Nanobody variants against a 5-formyltetrahydrofolate cyclo-ligase

The target is 5-formyltetrahydrofolate cyclo-ligase from Bacteroidota.

Target sequence: MTKQQLRKLYREKRAAISSHEKLKLDDLLLIQFQRLAFEEVETLLTYWPMPSQAEPNTHLFTGYLRHTIPGLQMAYTISNFADYSMEAYAIDEDTVYLANEWGITEPVNGTQIEPESIDLVFVPMLVCDEAGYRAGYGKGFYDRYLARCRPEVLKVGFSYFEPVEKIIDTQPFDVSLDYCVTPATIYEF

Starting nanobody, numbered sequentially along the chain: EVQLVESGGGLVQPGGSLRLSCAASGFTFEVHVDSWVRQAPGKGLEWIGRISSDGSTNYNPSLKSLVTISRDNSKNTLYLQMNSLRAEDTATYYCARAARSEKHRKVAILAYWGQGTTVTVSS

Folding the sequences together gives this model.
């Protein structure tokens, strides 16, 4: 299946998940994610889940790492929809967040950080394949950003759905994940 | 080849203390991250904390004031000290040992699990 076909199919599958079922799935994702232990991770780039898209509750995973990695620096993205770029902004206790016109919650203030300083990235997606490529929201923000990161940056995606066999229209500039976390298990690429 | 066996569970009164042990056997060259995890009846797994190869510890913040993890490398034994126990601490307690990823050297995955020991906090 192509990315566009997968995007249509898995948006429909995700929209069909009840609120009650989503809570259970998010708890199962956290249980699986807690099986990973990270060494030498000092900076996390995370994202604010979009409720309108029924995204996995990444606040659970971000919060877990904040408590298990002493001194963890957390960052969120600010997106530029004119050129489909984004930058990472380090946050603190005083950071203010607002939803942008696309419903994405972003920090209003913070310190921009270099992509090369990031050790771990949570990558939004709908589904991945067995090679770690993903069907996301179609704008390439994360593929472009990850190309600026160190080659060894850890890339972790979360999905309610098991990987598909193969995304047939992957491009040379697509960046694969290192891990996909599902309610059933962890996939390593 | 690595085996983990928990012991020290049982019945304890609220406010009491209990020390759990986890005996490890088998050999790994890159042993280093040991964890305690618990599961209350009808609930999911809850991570308690870990001890790294250098002896540093990290805890679930909701449990941090109640628990201490230690390790005696000469006996290859992991310990969980629990204090001021409450009925909600009733659970099966597991120790686990991580295996380092061959692909991502900075990542370890909990791969070896004990059978668990049951703690019941009740009057």
């Amino acid at each position: 299946m192509t990315k566009q076909q997968l995007r249509k199919l898995y948006r429909e599958k995700r929209a069909a998940i009840s609120s009650h079922e989503k809570l259970k799935l998010d708890d199962l994702l956290l249980i699986q994610f807690q099986r990973l232990a990270f060494e030498e991770v000092e900076t996390l780039l995370t994202y604010w889940p979009m409720p309108s898209q029924a995204e996995p509750n990444t606040h659970l995973f971000t919060g877990y790492l904040r408590h298990t990695i002493p001194g963890l620096q957390m960052a969120y993205t600010i997106s530029n929809f004119a050129d489909y770029s984004m930058e990472a902004y380090a946050i603190d206790e005083d950071t203010v967040y607002l939803a942008n016109e696309w419903g994405i919650t972003e920090p209003v203030n913070g310190t921009q950080i270099e992509p090369e300083s990031i050790d771990l990235v949570f990558v939004p997606m709908l589904v991945c394949d067995e090679a770690g490529y993903r069907a996301g929201y179609g704008k390439g923000f994360y593929d472009r950003y990850l190309a600026r990161c160190r080659p060894e940056v850890l890339k972790v995606g979360f999905s309610y759905f098991e990987p598909v066999e193969k995304i047939i229209d992957t491009q040379p500039f697509d960046v694969s994940l290192d891990y996909c976390v599902t309610p059933a298990t962890i996939y390593e690429f | 080849e690595v085996q983990l066996v928990e012991s020290g569970g049982g019945l304890v009164q609220p406010g009491g203390s209990l020390r759990l042990s986890c005996a490890a056997s088998g050999f790994t060259f890159e042993v280093h991250v040991d964890s305690w995890v618990r599961q209350a009846p009808g609930k999911g797994l809850e991570w308690i904390g870990r001890i790294s190869s250098d002896g540093s510890t990290n805890y679930n913040p909701s449990l941090k004031s109640l628990v201490t993890i230690s390790r005696d490398n000469s006996k290859n034994t992991l310990y969980l000290q629990m204090n001021s126990l409450r009925a909600e601490d009733t659970a099966t307690y597991y120790c686990a040992r991580a295996a380092r990823s061959e692909k991502h050297r900075k990542v370890a995955i909990l791969a070896y699990w004990g059978q668990g020991t049951t703690v019941t906090v009740s009057s």

All structures, gains and losses described here are computed rather than measured.

Round 1 tests K103V+H104I in the binder's CDR3 loop, and the result is a large predicted loss. In the starting design, K103 rests against target E188 and F189, while H104 sits among target L154, D178, Y179 and E188 and hydrogen-bonds to the F189 backbone. The variant has no reliable bound model. Isoleucine cannot supply that side-chain hydrogen bond, a plausible cost, though either substitution could be responsible. The starting design remains the parent sequence.

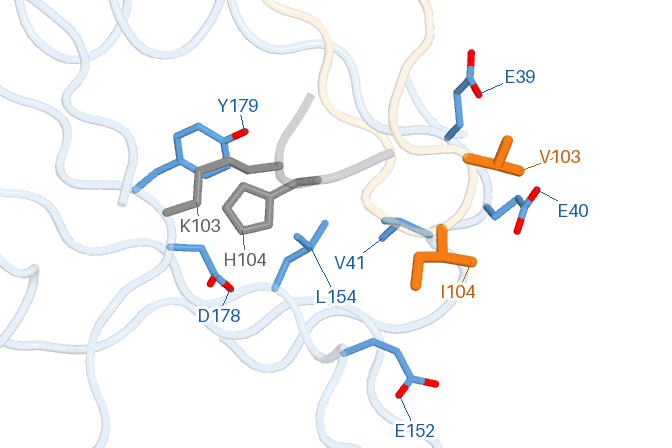
K103V+H104I laid onto the earlier pose, with old side chains in gray, new ones in orange and target residues, including L154, D178 and Y179, in blue. Throughout, dashed lines are the polar contacts of just the one model drawn; the text counts only contacts that most of the models share.

In round 2, R50H+R100H is predicted to impair binding. Binder R50, in CDR2, donates a hydrogen bond to the backbone of target T68, and R100, in CDR3, forms a salt bridge with target E39. Histidine is shorter and mostly neutral, so it may sustain neither, but the variant's placement is too uncertain to tell. Both arginines stay.

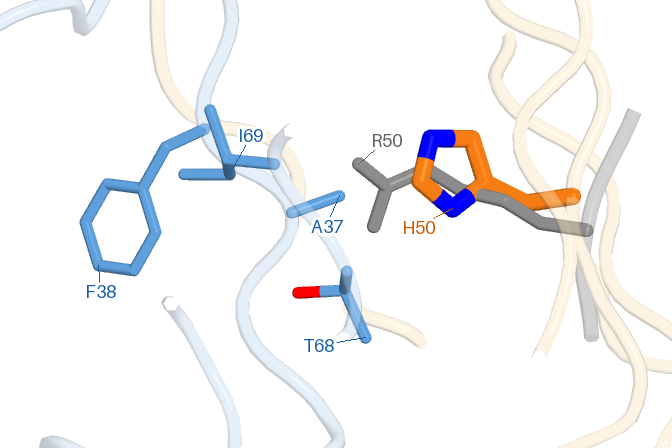
R50H with target A37, F38, T68 and I69.

Round 3 makes R100I alone, which is computed to be unfavorable. No dependable complex emerges, but isoleucine cannot pair with the charge of target E39. Together with round 2, this suggests that the salt bridge helps in the current parent sequence, which is retained.

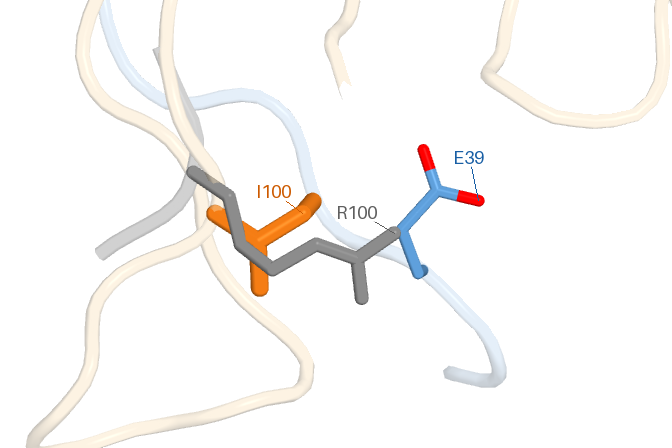
R100I with target E39.

Round 4 introduces V33Y+K106R, and the pair is expected to enhance affinity. In CDR1, V33 only grazes target A37, whereas the larger tyrosine packs against it. In CDR3, R106 keeps the lysine's main-chain hydrogen bond to target E39 and gives up its salt bridge to E40. It lies against target E39, E40 and L154 and bonds to the E152 backbone, despite the nearby positive charge of target R150.

Elsewhere, binder H32 gains packing and a hydrogen bond with target E39, binder R105 now pairs with E40, and binder I109 loses touch with target R35. Fuller packing and arginine's longer reach may both contribute. This variant becomes the parent sequence.

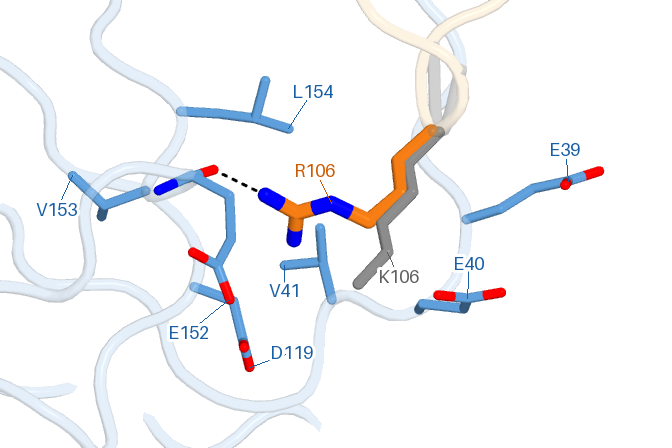
K106R with target E39, E40, E152 and L154.

In round 5, S101K is predicted to impair binding severely. The CDR3 serine hydrogen-bonds to target Y179 and E188. Lysine might seem a good partner for a glutamate, but it is probably too long for a site that suits a small hydroxyl group. The variant cannot be placed with confidence and is set aside.

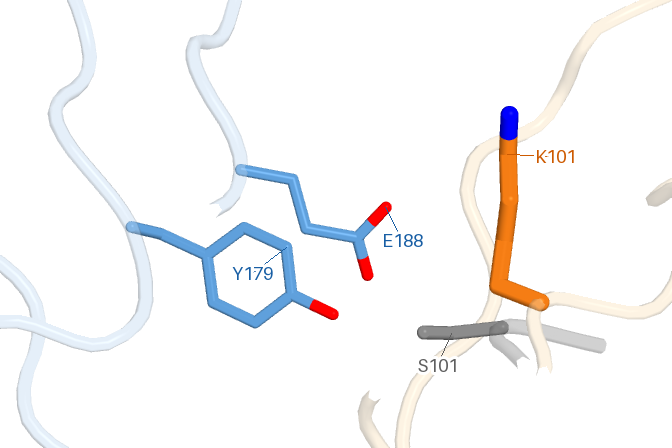
S101K with target Y179 and E188.

Round 6, R50T+H104S, gives a large predicted loss. Threonine may be too short to reach the target T68 backbone as R50 does, and serine would leave much of the histidine's site by target L154 and Y179 empty. Without a trustworthy structure or separate substitutions, both explanations are tentative. Neither substitution is kept.

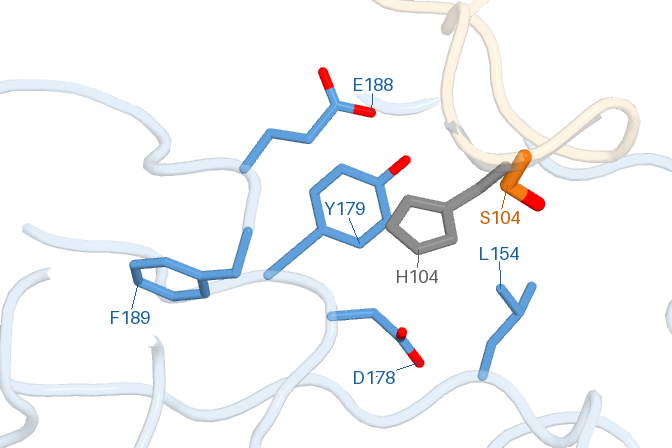
H104S with target L154, D178, Y179, E188 and F189.

Round 7 combines H32R+V107Y and is computed to be strongly unfavorable. Binder H32, in CDR1, hydrogen-bonds to target E39, and V107, in CDR3, nestles against target F38, L154 and Y179. Tyrosine may overfill that hydrophobic site, although the variant's binding mode is unresolved and H32R could share the cost. The parent sequence stands.

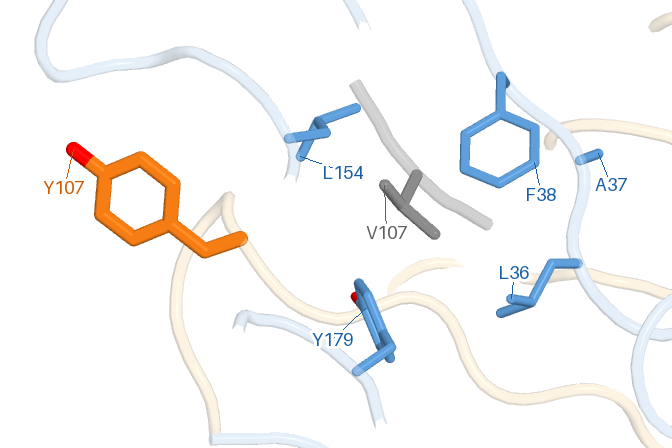
V107Y laid onto the earlier pose, with target F38, L154 and Y179.

In round 8, V31P is predicted to improve binding. Neither residue at this CDR1 position makes a lasting contact with the target, so the contacts do not explain the result. Proline restricts the backbone and might influence the loop's shape. P31 enters the parent sequence.

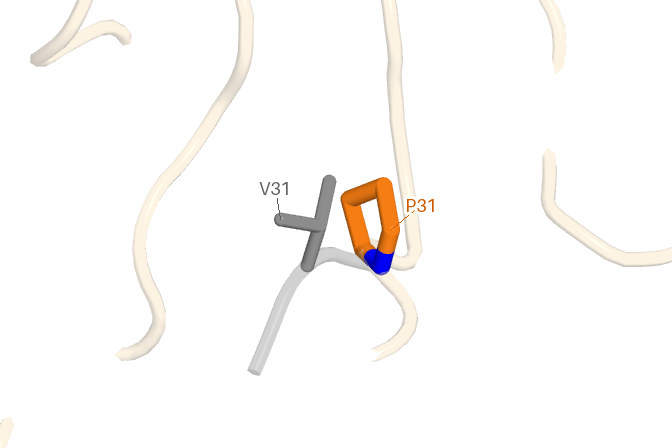
V31P, with no target residue near enough to be drawn.

Round 9 tests N58H+R106L+A108V, which is expected to reduce affinity sharply. In CDR2, N58 rests on target T68, while H58 merely brushes target P70. L106 preserves the main-chain bond to target E39 but loses the arginine's contacts with E152 and L154, and the salt bridge from binder R105 to target E40 disappears. V108 retains its backbone bond to target A37 and adds packing there. The lost contacts plausibly outweigh that addition, and the variant is dropped.

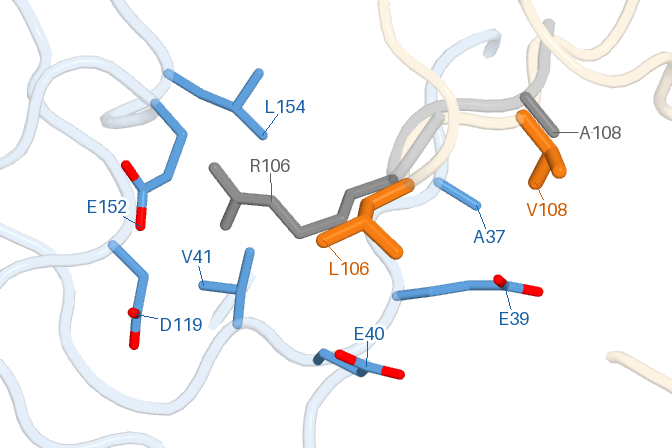
R106L+A108V with target A37, E39, E40, E152 and L154.

Round 10 brings H32N+K103H, a predicted loss. Binder H32 by now only skims target E39, and asparagine makes no persistent contact. H103 still meets target E188 but no longer reaches F189. Lysine's length and positive charge may suit this acidic spot better. The parent sequence is unchanged.

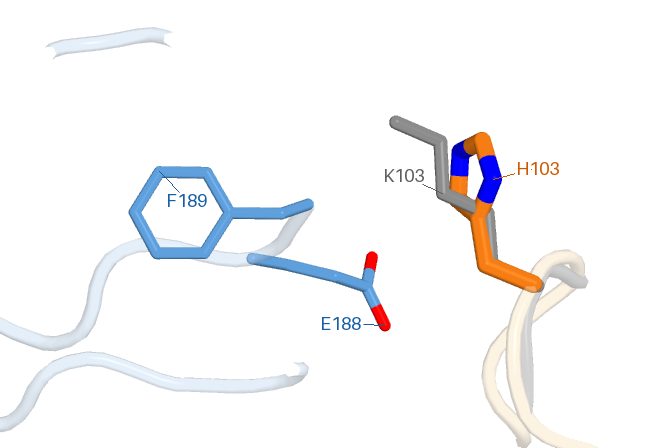
K103H with target E188 and F189.

In round 11, H32Y+K103M is computed to be unfavorable. Y32 finds no stable partner, while M103 keeps the packing against target E188 and F189. Binder S101 loses its hydrogen bond to target Y179, and binder R105 its salt bridge to target E40. Packing without charge may be insufficient at 103, but this round and the previous one both also replace H32, so the cause stays open. H32 and K103 are retained.

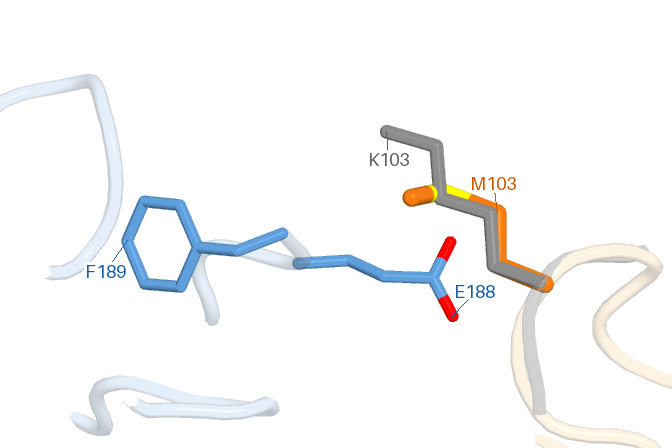
K103M with target E188 and F189.

Round 12 makes the single substitution V107L, and the predicted loss is large. Leucine is hydrophobic like valine, but it is one carbon larger and branches farther from the backbone, and the variant yields no convincing bound structure. Taken with V107Y, this suggests that the site formed by target F38, L154 and Y179 has little spare room. V107 stays.

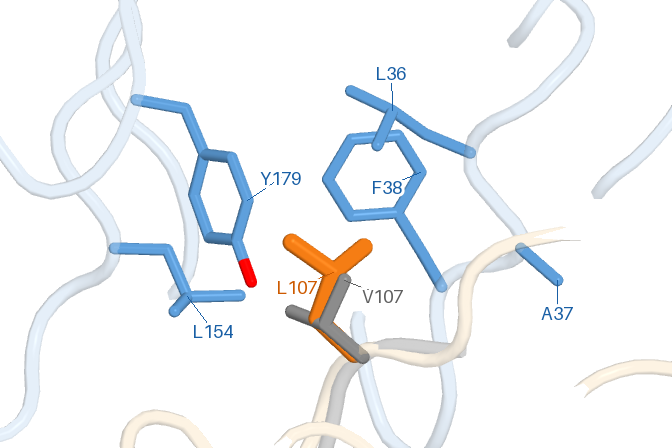
V107L with target L36, A37, F38, L154 and Y179.

In round 13, A108Y+L110M is predicted to improve binding. Both CDR3 positions keep their main-chain hydrogen bonds, 108 with target A37 and 110 with target R35. Methionine lies against R35 as leucine does, while tyrosine adds packing on target E39. That new contact is a possible source of the gain, though the substitutions are not separated. Binder R100 loses its salt bridge to E39, so that pairing appears dispensable in this setting. Both substitutions are carried forward.

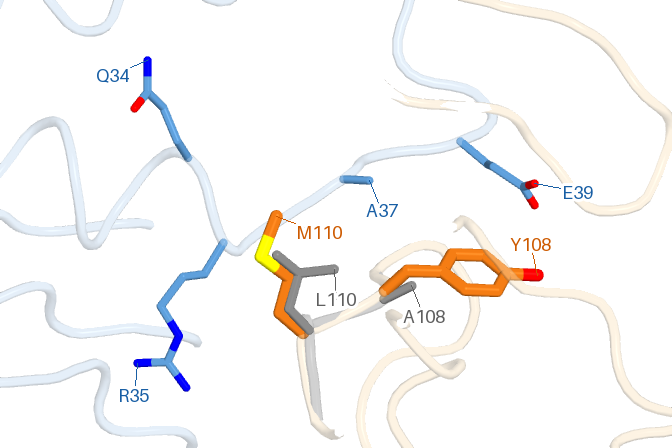
A108Y+L110M with target Q34, R35, A37 and E39.

Round 14 tests P31V+R105P+A111N, and the combination is computed to be favorable. Binder position 31 returns to valine, still without a steady contact. In CDR3, P105 gives up the salt bridge to target E40, while N111 hydrogen-bonds to target R35 where alanine has no regular partner. The new bond, perhaps with a loop stiffened by proline, may outweigh the lost charge pair. All three substitutions join the parent sequence.

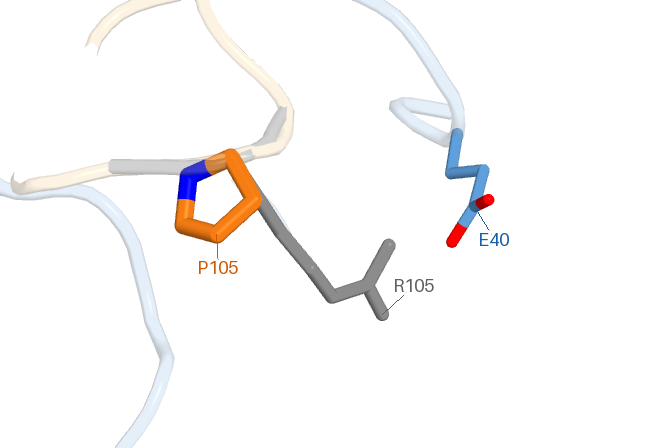
R105P with target E40.

In round 15, N58Y+R106W+M110Y is expected to reduce affinity. Y58 and Y110 preserve the contacts with target T68 and R35, respectively. W106 keeps the main-chain bond to target E39 and packs against E39 and E40, but loses the arginine's hydrogen bonds to the E40 and E152 backbones and its contact with L154. Binder R50 also shifts from target A37 and Y64 to the T68 backbone. As with leucine in round 9, a hydrophobic residue at 106 seems a poor replacement for arginine's hydrogen-bond donors, although neither round isolates it. The variant is not kept.

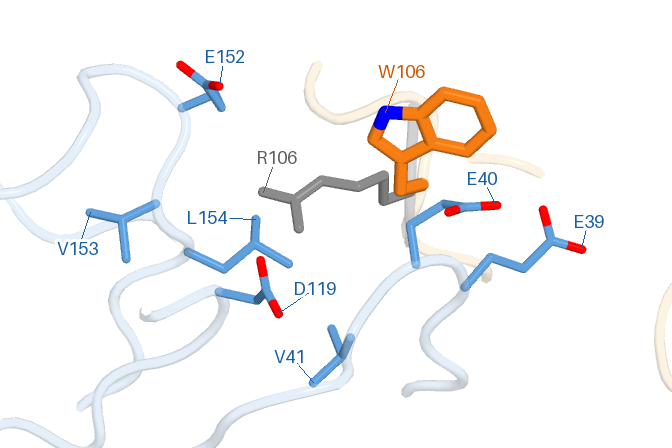
R106W with target E39, E40, E152 and L154.

The best design in the series is that of round 14, a large predicted gain over the start, with a confidently modelled interface. It carries V33Y+R105P+K106R+A108Y+L110M+A111N.

Final sequence: EVQLVESGGGLVQPGGSLRLSCAASGFTFEVHYDSWVRQAPGKGLEWIGRISSDGSTNYNPSLKSLVTISRDNSKNTLYLQMNSLRAEDTATYYCARAARSEKHPRVYIMNYWGQGTTVTVSS

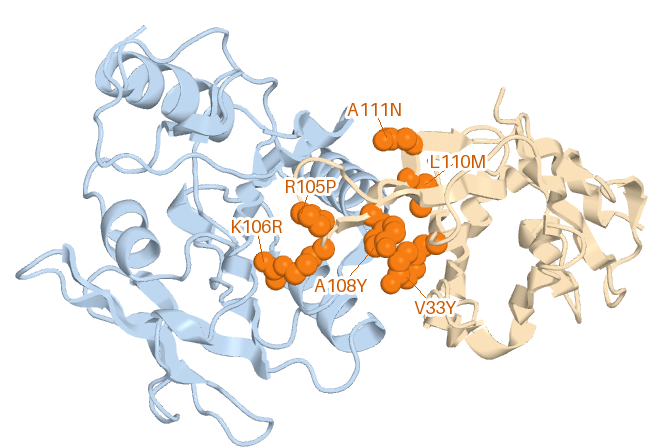
The final complex, with the target in pale blue, the binder in pale orange and side chains that differ from the start as orange spheres.

The predictions favor a binder whose CDR3 runs alongside the target's backbone, with positions 106, 108 and 110 making main-chain hydrogen bonds to target E39, A37 and R35. The clearest side-chain preferences, supported by single substitutions, are a compact valine at 107 against target F38, L154 and Y179, and a small hydrogen-bonding serine at 101 by target E188. Combined substitutions point to histidine at 104 for packing and a bond to the target F189 backbone, lysine at 103 beside target E188, and arginine at 106 reaching the target E152 backbone.

Around this core, the favored design has tyrosines at 33 and 108 over target A37 and E39, and methionine at 110 and asparagine at 111 against target R35. Binder L45, W47, R50, N58, Y59 and P61 cover the target helices that bear I31, Q34, Y64, H67 and T68, a region where few alternatives are tested.

The predictions argue against enlarging 107, putting a long charged side chain at 101, or making 104 or 106 hydrophobic, and more tentatively against shortening R50. Replacing R100 is unfavorable in the starting design, yet the best design has no salt bridge to target E39 or E40, which suggests that close packing and hydrogen bonds can serve this acidic stretch without charge pairing.